# Designing a nanobody against a Roseburia methyltransferase domain protein

The target is a methyltransferase domain protein from Roseburia.

Target sequence: MRDIQKYTSDYDCMDDPANRFETEYQVVYRRKKVLEELKRYQHDTILEVGCGLDSYVNYITEFKKAVVVEPSPKFAEKAKNELDKDGRVTVICSTLEKAVKMLEHQTFDFIIVSGLLNEIEEPVDFLKSIKRLCKNCHTVIHVNVANADSVHRLWAVEMGLIKNPCEASERNKKFQQTILESAEEGAIEILDMGSYFLKPFSHKQMMQCIEQGILTETLIDGLDKMVKYFPEYGSEIYINYRMK

Starting nanobody, numbered sequentially along the chain: QVQLQESGGGLVQAGGSLRLSCAASGGTRSLKTTGWFRQAPGKEREFVAASIGIYGLEYYADSVRGRFTISRDNAKNTVYLEMNSLKPEDTAVYYCAASKKPLGIRRFKKNVDFWGQGTQVTVSS

Backbone model:
């Protein structure tokens, strides 16, 4: 995990238009996609890895047990306060890697790894922790991450604003590539993958257009629907997979 | 300013049906969470139903699940509450409620941005 204090503070800065867009739009369309994919699979027992300011458990009513693992004390406390009256839910203030011993004797139907992979310093260790929590071939893992090939980055290259995608995009490509290689080797099965929420401009530019009335709610919803014509170029990618 | 106007309340016999409407006007942004609360005389206001359109989610209080259905007509900016198999304990003033954010039920109960004036529903035995 990258610096937990920085991770926590990045979510709180509402003076930055990019942070406002992330909070008010990107998180909303990310949650839409996670909930859509969760509905496709059995999810009586759920593990959420990293919940930020708003746990997915707040949006799921049909489950028997949910565990939320959140390394930020501030975010974990907020999730505990919202969820502690639901006896089906446990919130653990920890990194996943440290929590594995507490969790490895439990069975999970569905594991959510959403908006987290940019914060992981040691992706191999993280994936090993996920593997230890998958006791059979039933558990579905949903992971999402920023798309290095998002239309806004490709467009910025063509406009001469940047030479190539940023370094953070390379780390996200490495996660995606590691999962695809594991599937080719027969260690995992990819159930589905794709992208969502077509974003033609940077977070800052999107928010400026919204605040100036140039991008309406209808146009933004339309951009999300247009991803079906541009399936590789949405702002974020997802992979649903399970162990073989 | 966003205004919410309920209609469709009235008197109905137990076992009957009634449909409430909530028309939204004003403002330039769509409402992301809409719902219904009710308050019987001498009791606290309680949650009845809510809808978060972008997530395709509908929530119901246990006391109304299976009998009430929330729906939305986005072209008319109107939210409906279809109430079937009505019971005397459903008697209350029903309030339309909304938020500009797509809130889960735990947050919506605490973070209503706009309230309607209320419409009386009376269920006679």
């Amino acid at each position: 995990m990258r610096d937990i204090q920085k991770y926590t503070s990045d979510y709180d800065c509402m003076d930055d238009p990019a942070n406002r867009f992330e909070t008010e739009y990107q998180v909303v369309y990310r949650r839409k996609k996670v909930l859509e994919e969760l509905k496709r699979y059995q999810h009586d027992t759920i593990l959420e890895v990293g919940c930020g300011l708003d746990s997915y458990v707040n949006y799921i009513t049909e489950f028997k047990k949910a565990v939320v693992v959140e390394p930020s004390p501030k975010f974990a406390e907020k999730a505990k306060n919202e969820l502690d009256k639901d006896g089906r839910v446990t919130v653990i203030c920890s990194t996943l890697e440290k929590a594995v011993k507490m969790l490895e004797h439990q069975t999970f139907d569905f594991i959510i790894v959403s908006g987290l992979l940019n914060e992981i310093e040691e992706p191999v260790d993280f994936l090993k922790s996920i593997k230890r929590l998958c006791k059979n071939c039933h558990t579905v893992i949903h992971v999402n991450v920023a798309n290095a090939d998002s239309v806004h980055r490709l467009w910025a290259v063509e406009m001469g604003l940047i030479k190539n995608p940023c370094e953070a995009s390379e780390r996200n490509k490495k996660f995606q590539q590691t999962i695809l290689e594991s599937a080719e080797e027969g260690a995992i099965e990819i159930l589905d993958m794709g992208s969502y929420f077509l974003k033609p401009f940077s977070h800052k530019q999107m928010m400026q257009c919204i605040e100036q009335g140039i991008l309406t709610e209808t146009l933004i919803d339309g951009l999300d629907k247009m991803v079906k014509y541009f399936p590789e170029y949405g702002s974020e990618i997802y992979i649903n997979y399970r162990m073989k | 300013q966003v205004q919410l106007q309920e209609s469709g309340g009235g008197l109905v016999q137990a076992g009957g049906s009634l449909r409430l409407s909530c028309a939204a006007s004003g403002g330039t942004r769509s409402l992301k969470t809409t719902g219904w609360f009710r308050q019987a005389p001498g009791k606290e206001r309680e949650f009845v139903a809510a809808s978060i359109g972008i997530y395709g989610l509908e929530y119901y209080a246990d006391s109304v699940r299976g009998r009430f259905t929330i729906s939305r007509d986005n072209a008319k900016n109107t939210v409906y509450l279809e109430m079937n198999s009505l019971k005397p304990e459903d008697t209350a003033v029903y309030y339309c409620a909304a938020s500009k954010k797509p809130l889960g039920i735990r947050r919506f109960k605490k973070n209503v941005d706009f309230w309607g004036q209320g419409t009386q529903v009376t269920v006679s035995s």

All structures and outcomes here are computed predictions, not measurements, and real binding may differ.

## 1. L57Y and G104S

Combining L57Y in the binder's CDR2 with G104S in CDR3 is predicted to impair binding greatly. In the starting design, L57 rests against target Y59, while G104 only grazes target N58 and Y59. The variant has no reliable pose. Both changes add bulk near the same target tyrosine, so crowding is a possible cause. The starting design remains the incumbent.

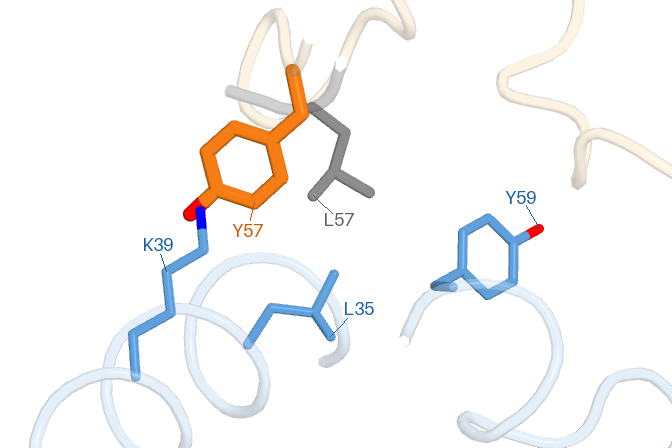
L57Y is overlaid on the earlier pose beside target L35, K39 and Y59, with the old side chain gray, the new one orange and target residues blue. These views use one predicted model apiece and draw its polar contacts as dashes; some don't hold up in repeat predictions, and the text doesn't count them.

## 2. Y55Q and R107N

With Y55Q in CDR2 and R107N in CDR3, the variant ranks far lower. Binder Y55 lies against target V28, R31, K32, L35 and Y59, and hydrogen-bonds to R31 and the V28 backbone. Binder R107 forms salt bridges with target D54 and E82. The amides supply neither a broad ring nor a positive charge, which may explain why the model cannot place the variant confidently.

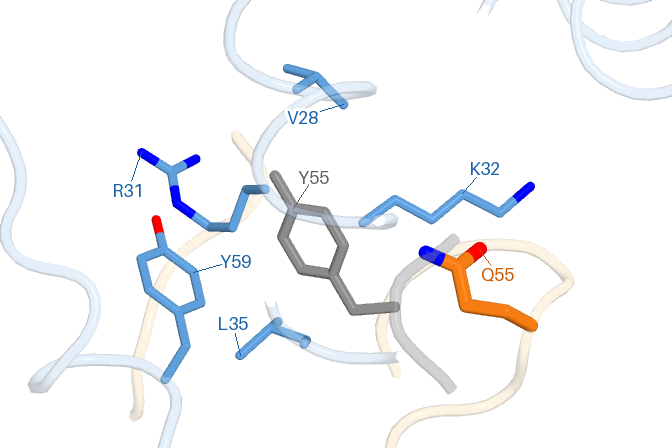
Y55Q is overlaid on the earlier pose among target V28, R31, K32, L35 and Y59.

## 3. Y55E and R106Y

The pair Y55E and R106Y is expected to give a much weaker binder. Glutamate might seem a good partner for target R31 and K32, but it cannot reproduce the ring's packing against V28 and L35. In CDR3, tyrosine also removes the charge with which R106 pairs with target D86. No dependable pose emerges, and either change could be responsible.

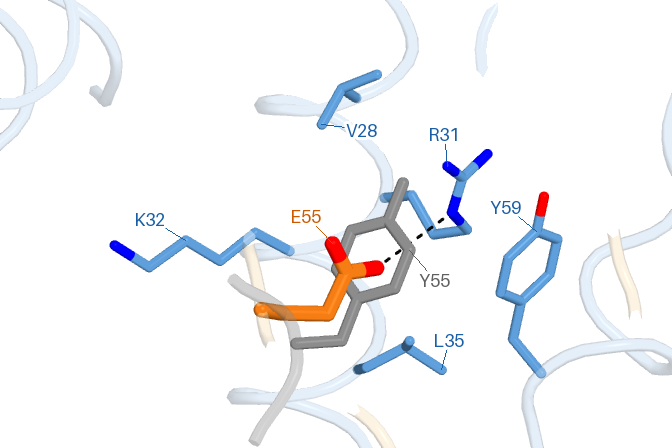
Y55E is shown with target V28, R31, K32, L35 and Y59.

## 4. Y59H and R107L

Changing the binder's own Y59, in CDR2, and its R107 through Y59H and R107L is predicted to impair binding severely. Histidine offers a smaller ring where tyrosine leans on target T61. Leucine puts a nonpolar group where arginine meets target D54 and E82, probably a poor match for two acids. The variant's placement is too uncertain to reveal new contacts.

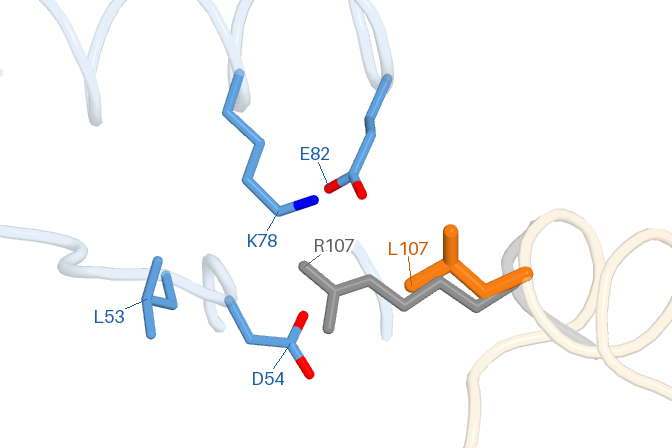
R107L is overlaid on the earlier pose near target L53, D54, K78 and E82.

## 5. R29S and G104P

A variant carrying R29S in CDR1 and G104P in CDR3 ranks higher. Binder R29 only brushes target E217, and serine makes no lasting contact. P104, however, settles against target N58 and Y59, which glycine hardly reaches. Proline may both fill this space and stiffen the loop, though its effect is not isolated from R29S. The gain comes despite binder R107 losing its packing on target D54 and its hydrogen bond to the L53 backbone. Both changes enter the incumbent.

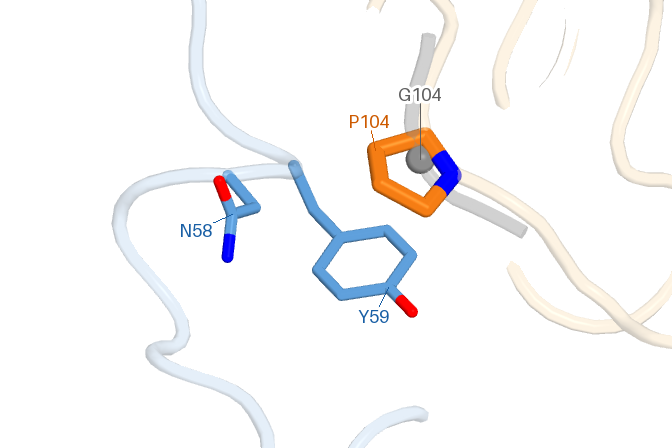
G104P is shown beside target N58 and Y59.

## 6. I54F and R106W

Introducing I54F in CDR2 alongside R106W is expected to produce a weaker binder. F54 touches the same target residues as isoleucine: V28, Y29 and K32. W106 retains the hydrogen bond to target N58 that R106 makes in the incumbent, but trades a bond to the E82 backbone for packing on that residue. Elsewhere, binder R107 gains a hydrogen bond to target Y59, while binder K32 in CDR1 loses its salt bridge to target E217. The larger rings may shift the fit enough to cost that bridge.

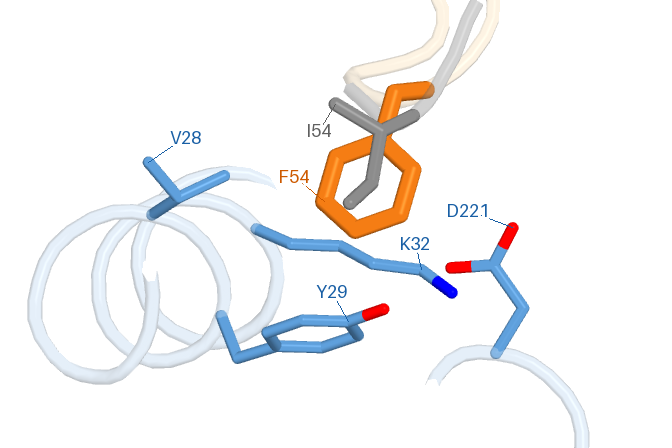
I54F is shown with target V28, Y29, K32 and D221.

## 7. Y55M and Y59S

Together, Y55M and Y59S rank far below the incumbent. Methionine is hydrophobic, but lacks the flat ring and hydroxyl of binder Y55. Serine is much shorter than binder Y59, which here packs on target T61 and hydrogen-bonds to the backbone of target Y59. Removing both rings plausibly strips CDR2 of much of its contact surface, and no convincing pose remains.

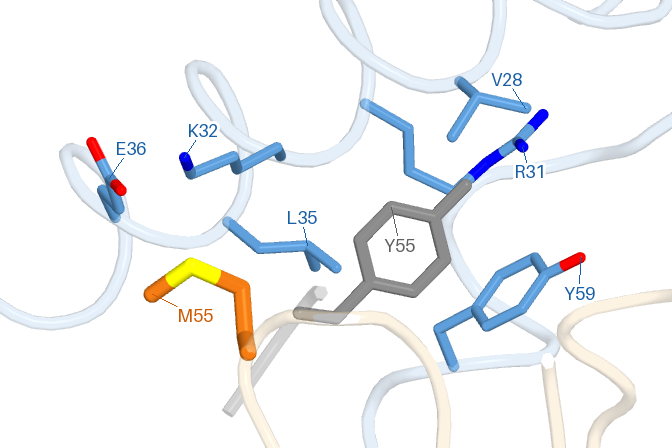
Y55M is overlaid on the earlier pose near target V28, R31, K32, L35, E36 and Y59.

## 8. K32N and P104M

The binder changes K32N and P104M are predicted to impair binding sharply. Neutral asparagine cannot replace lysine's salt bridge to target E217. Methionine substitutes a long, flexible chain for the compact proline against target N58 and Y59. With no trustworthy pose, the two effects cannot be separated.

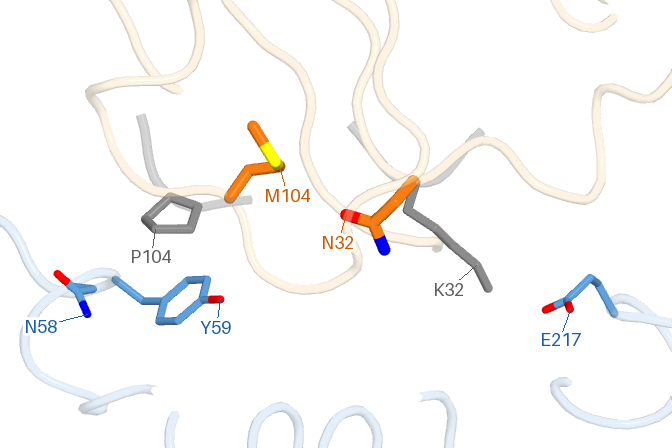
P104M and K32N are overlaid on the earlier pose with target N58, Y59 and E217.

## 9. P104G and R107Q

Making P104G and R107Q, both in CDR3, gives a variant expected to be a far weaker binder. Glycine gives up proline's contact with target N58 and Y59, and glutamine removes the charge facing target D54 and E82. The model finds no settled pose. The starting design tolerates G104, so the reversion alone is unlikely to explain that failure.

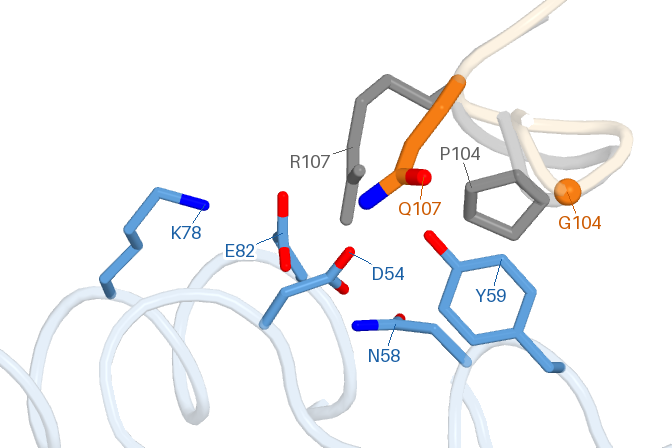
R107Q and P104G are overlaid on the earlier pose near target D54, N58, Y59, K78 and E82.

## 10. G56D and K109I

G56D in CDR2, paired with K109I in CDR3, is predicted to improve binding. G56 scarcely meets target K39, whereas D56 makes a backbone hydrogen bond with it. A negative charge near lysine may also help, although no salt bridge appears. Neither residue at binder position 109 holds a steady target contact, so contacts cannot explain any contribution from it. The incumbent takes on both changes.

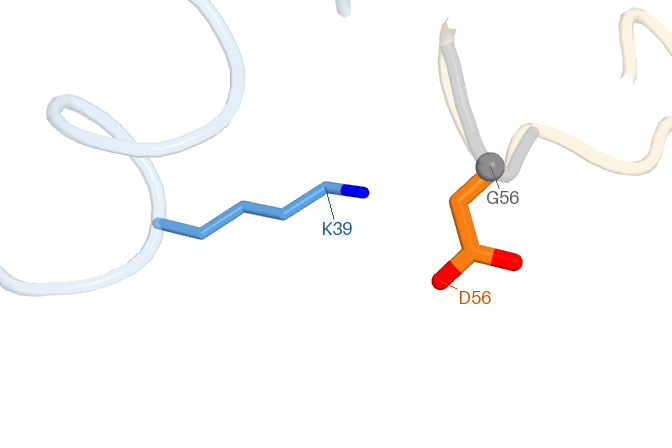
G56D is shown next to target K39.

## 11. I54T and R107G

The variant with I54T and R107G ranks much lower. Smaller and more polar than isoleucine, T54 only skims target V28 and K32 and no longer packs on Y29. G107 has no side chain to bridge target D54 and E82. Binder Y55 and P102 also lose hydrogen bonds, to target V28 and Y59 respectively. New contacts, including a salt bridge from binder K32 to target D221, apparently cannot offset a loosening of both CDR2 and CDR3.

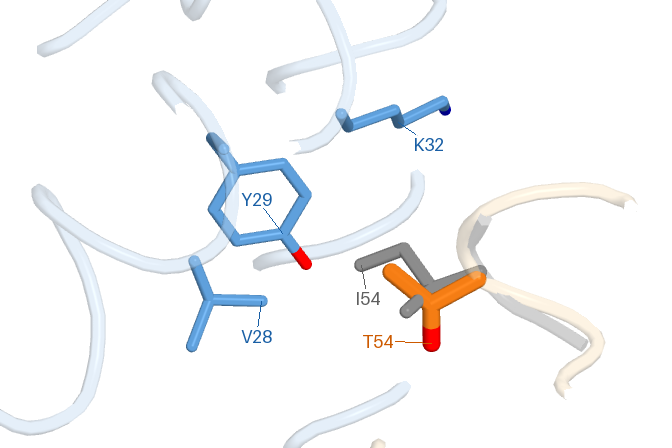
I54T is shown with target V28, Y29 and K32.

## 12. L57T and R106V

With L57T and R106V, the design is expected to be a stronger binder. T57 keeps leucine's packing on target Y59 and adds a hydrogen bond to that residue's backbone. V106 packs on target E82, replacing arginine's bond to its backbone. Binder Y59 gains a hydrogen bond to the target N58 backbone, while binder P102 loses its bond to target Y59. Short, branched side chains may let the loops sit more snugly, though the two changes share the credit. This variant becomes the incumbent.

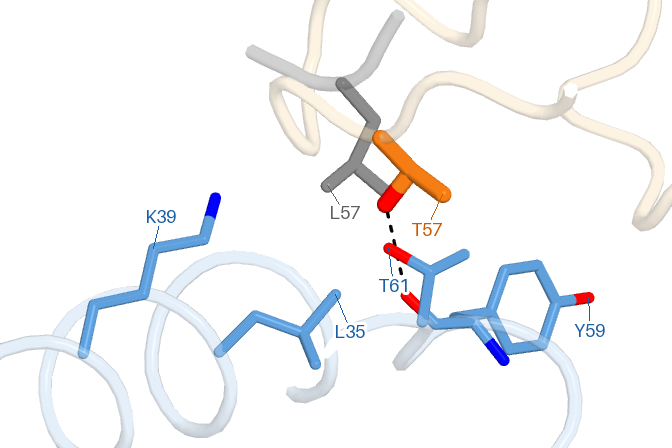
L57T is shown near target L35, K39, Y59 and T61.

## 13. S30T and R107K

Two conservative changes, S30T in CDR1 and R107K, leave the variant ranked lower. T30 loses serine's glancing contact with target E217. K107 keeps both salt bridges to target D54 and E82 and, like arginine, sits near the positive charge of target K78. The contacts therefore explain little. Arginine's broad guanidinium group may span the two acids better, but S30T could also contribute.

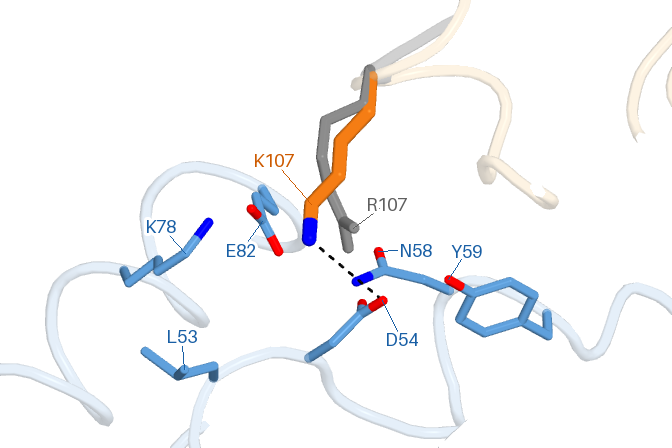
R107K is shown among target L53, D54, N58, Y59, K78 and E82.

## 14. Y55L and Y59I

Replacing two binder tyrosines through Y55L and Y59I is predicted to impair binding heavily. L55 still packs on target R31, K32, L35 and Y59, but loses contact with V28 and all of Y55's hydrogen bonds, including a backbone bond to target K39. I59 stays against target T61 without bonding to N58. Binder I54 also lets go of target K32, and binder T57 of target Y59. Hydrophobic bulk alone seems insufficient to hold CDR2 in place.

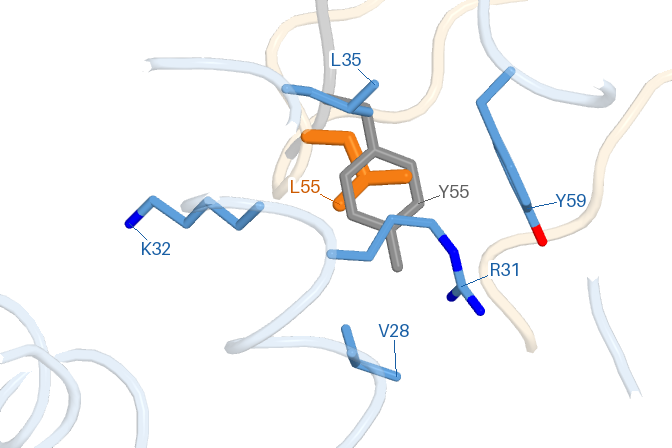
Y55L is shown with target V28, R31, K32, L35 and Y59.

## 15. I54V and R107Q

A weaker binder is expected from I54V combined with R107Q. Valine, one carbon smaller, packs on target V28 but no longer on Y29 or K32. Q107 reaches target D54 and E82 through hydrogen bonds instead of salt bridges. Binder P102 regains its bond to target Y59, but binder T57 loses that residue and binder Y55 loses its bond to target V28. Reduced packing and the missing charge probably both matter.

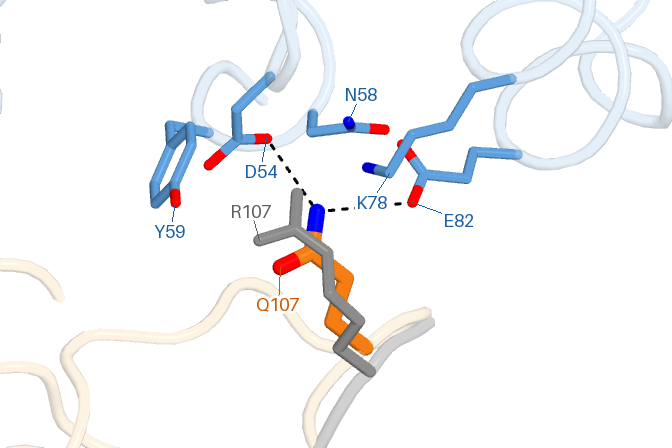
R107Q is shown near target D54, N58, Y59, K78 and E82.

## 16. Y59F and P102H

The binder changes Y59F and P102H leave the ranking essentially unchanged. F59 still packs on target T61, and H102 in CDR3 touches target V28 as proline does. The hydrogen bonds from binder Y59 to target N58 and from binder Y55 to target V28 disappear at little apparent cost. This suggests that the ring at binder position 59 matters more than its hydroxyl, unless H102 compensates. The incumbent stays.

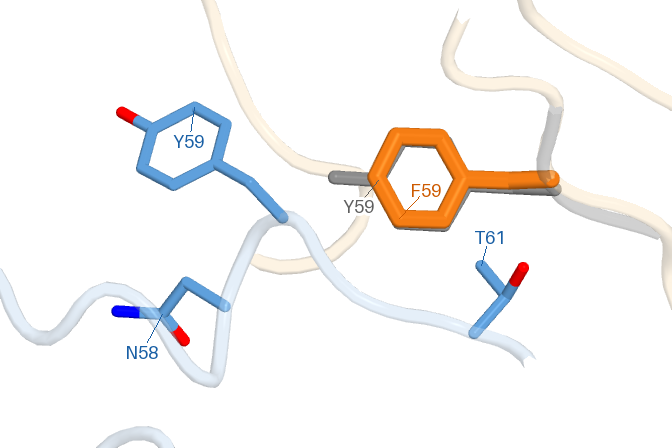
Y59F is shown beside target N58, Y59 and T61.

## What the predictions favor

The best design is variant 12, which carries R29S, G56D, L57T, G104P, R106V and K109I. It ranks far above the start, and its interface is predicted with confidence.

Final sequence: QVQLQESGGGLVQAGGSLRLSCAASGGTSSLKTTGWFRQAPGKEREFVAASIGIYDTEYYADSVRGRFTISRDNAKNTVYLEMNSLKPEDTAVYYCAASKKPLPIVRFIKNVDFWGQGTQVTVSS

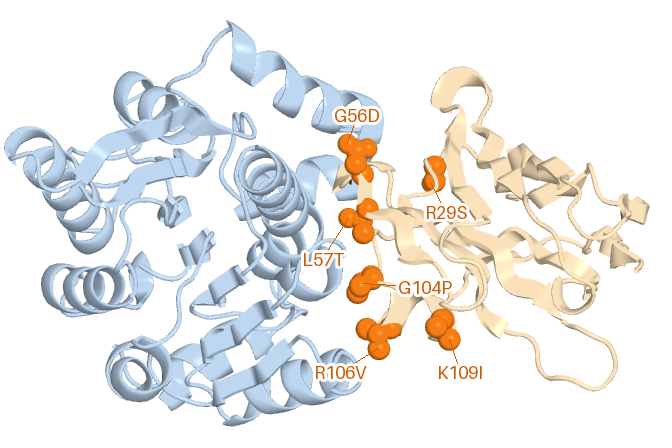
The final complex is shown with the target pale blue, the binder pale orange and side chains that differ from the start as orange spheres.

Because changes come in pairs, preferences at single positions are inferences. In CDR2, the predictions favor tyrosine at 55, packed among target V28, R31, K32, L35 and Y59, and isoleucine at 54 against target V28, Y29 and K32. Binder I52 and a small hydrogen-bonding threonine at 57 meet target Y59. Binder position 59 suits tyrosine or phenylalanine against target T61, and aspartate is welcome at 56 near target K39.

In CDR3, they favor proline at 104 against target N58 and Y59, compact valine at 106 against target E82, and arginine at 107 bridging target D54 and E82. Position 102 accepts proline or histidine against target V28. In CDR1, lysine at 32 pairs with target E217.

The changes to avoid are those that remove the ring at binder position 55, resize I54, add bulk at 57, or replace R107, above all with an uncharged residue.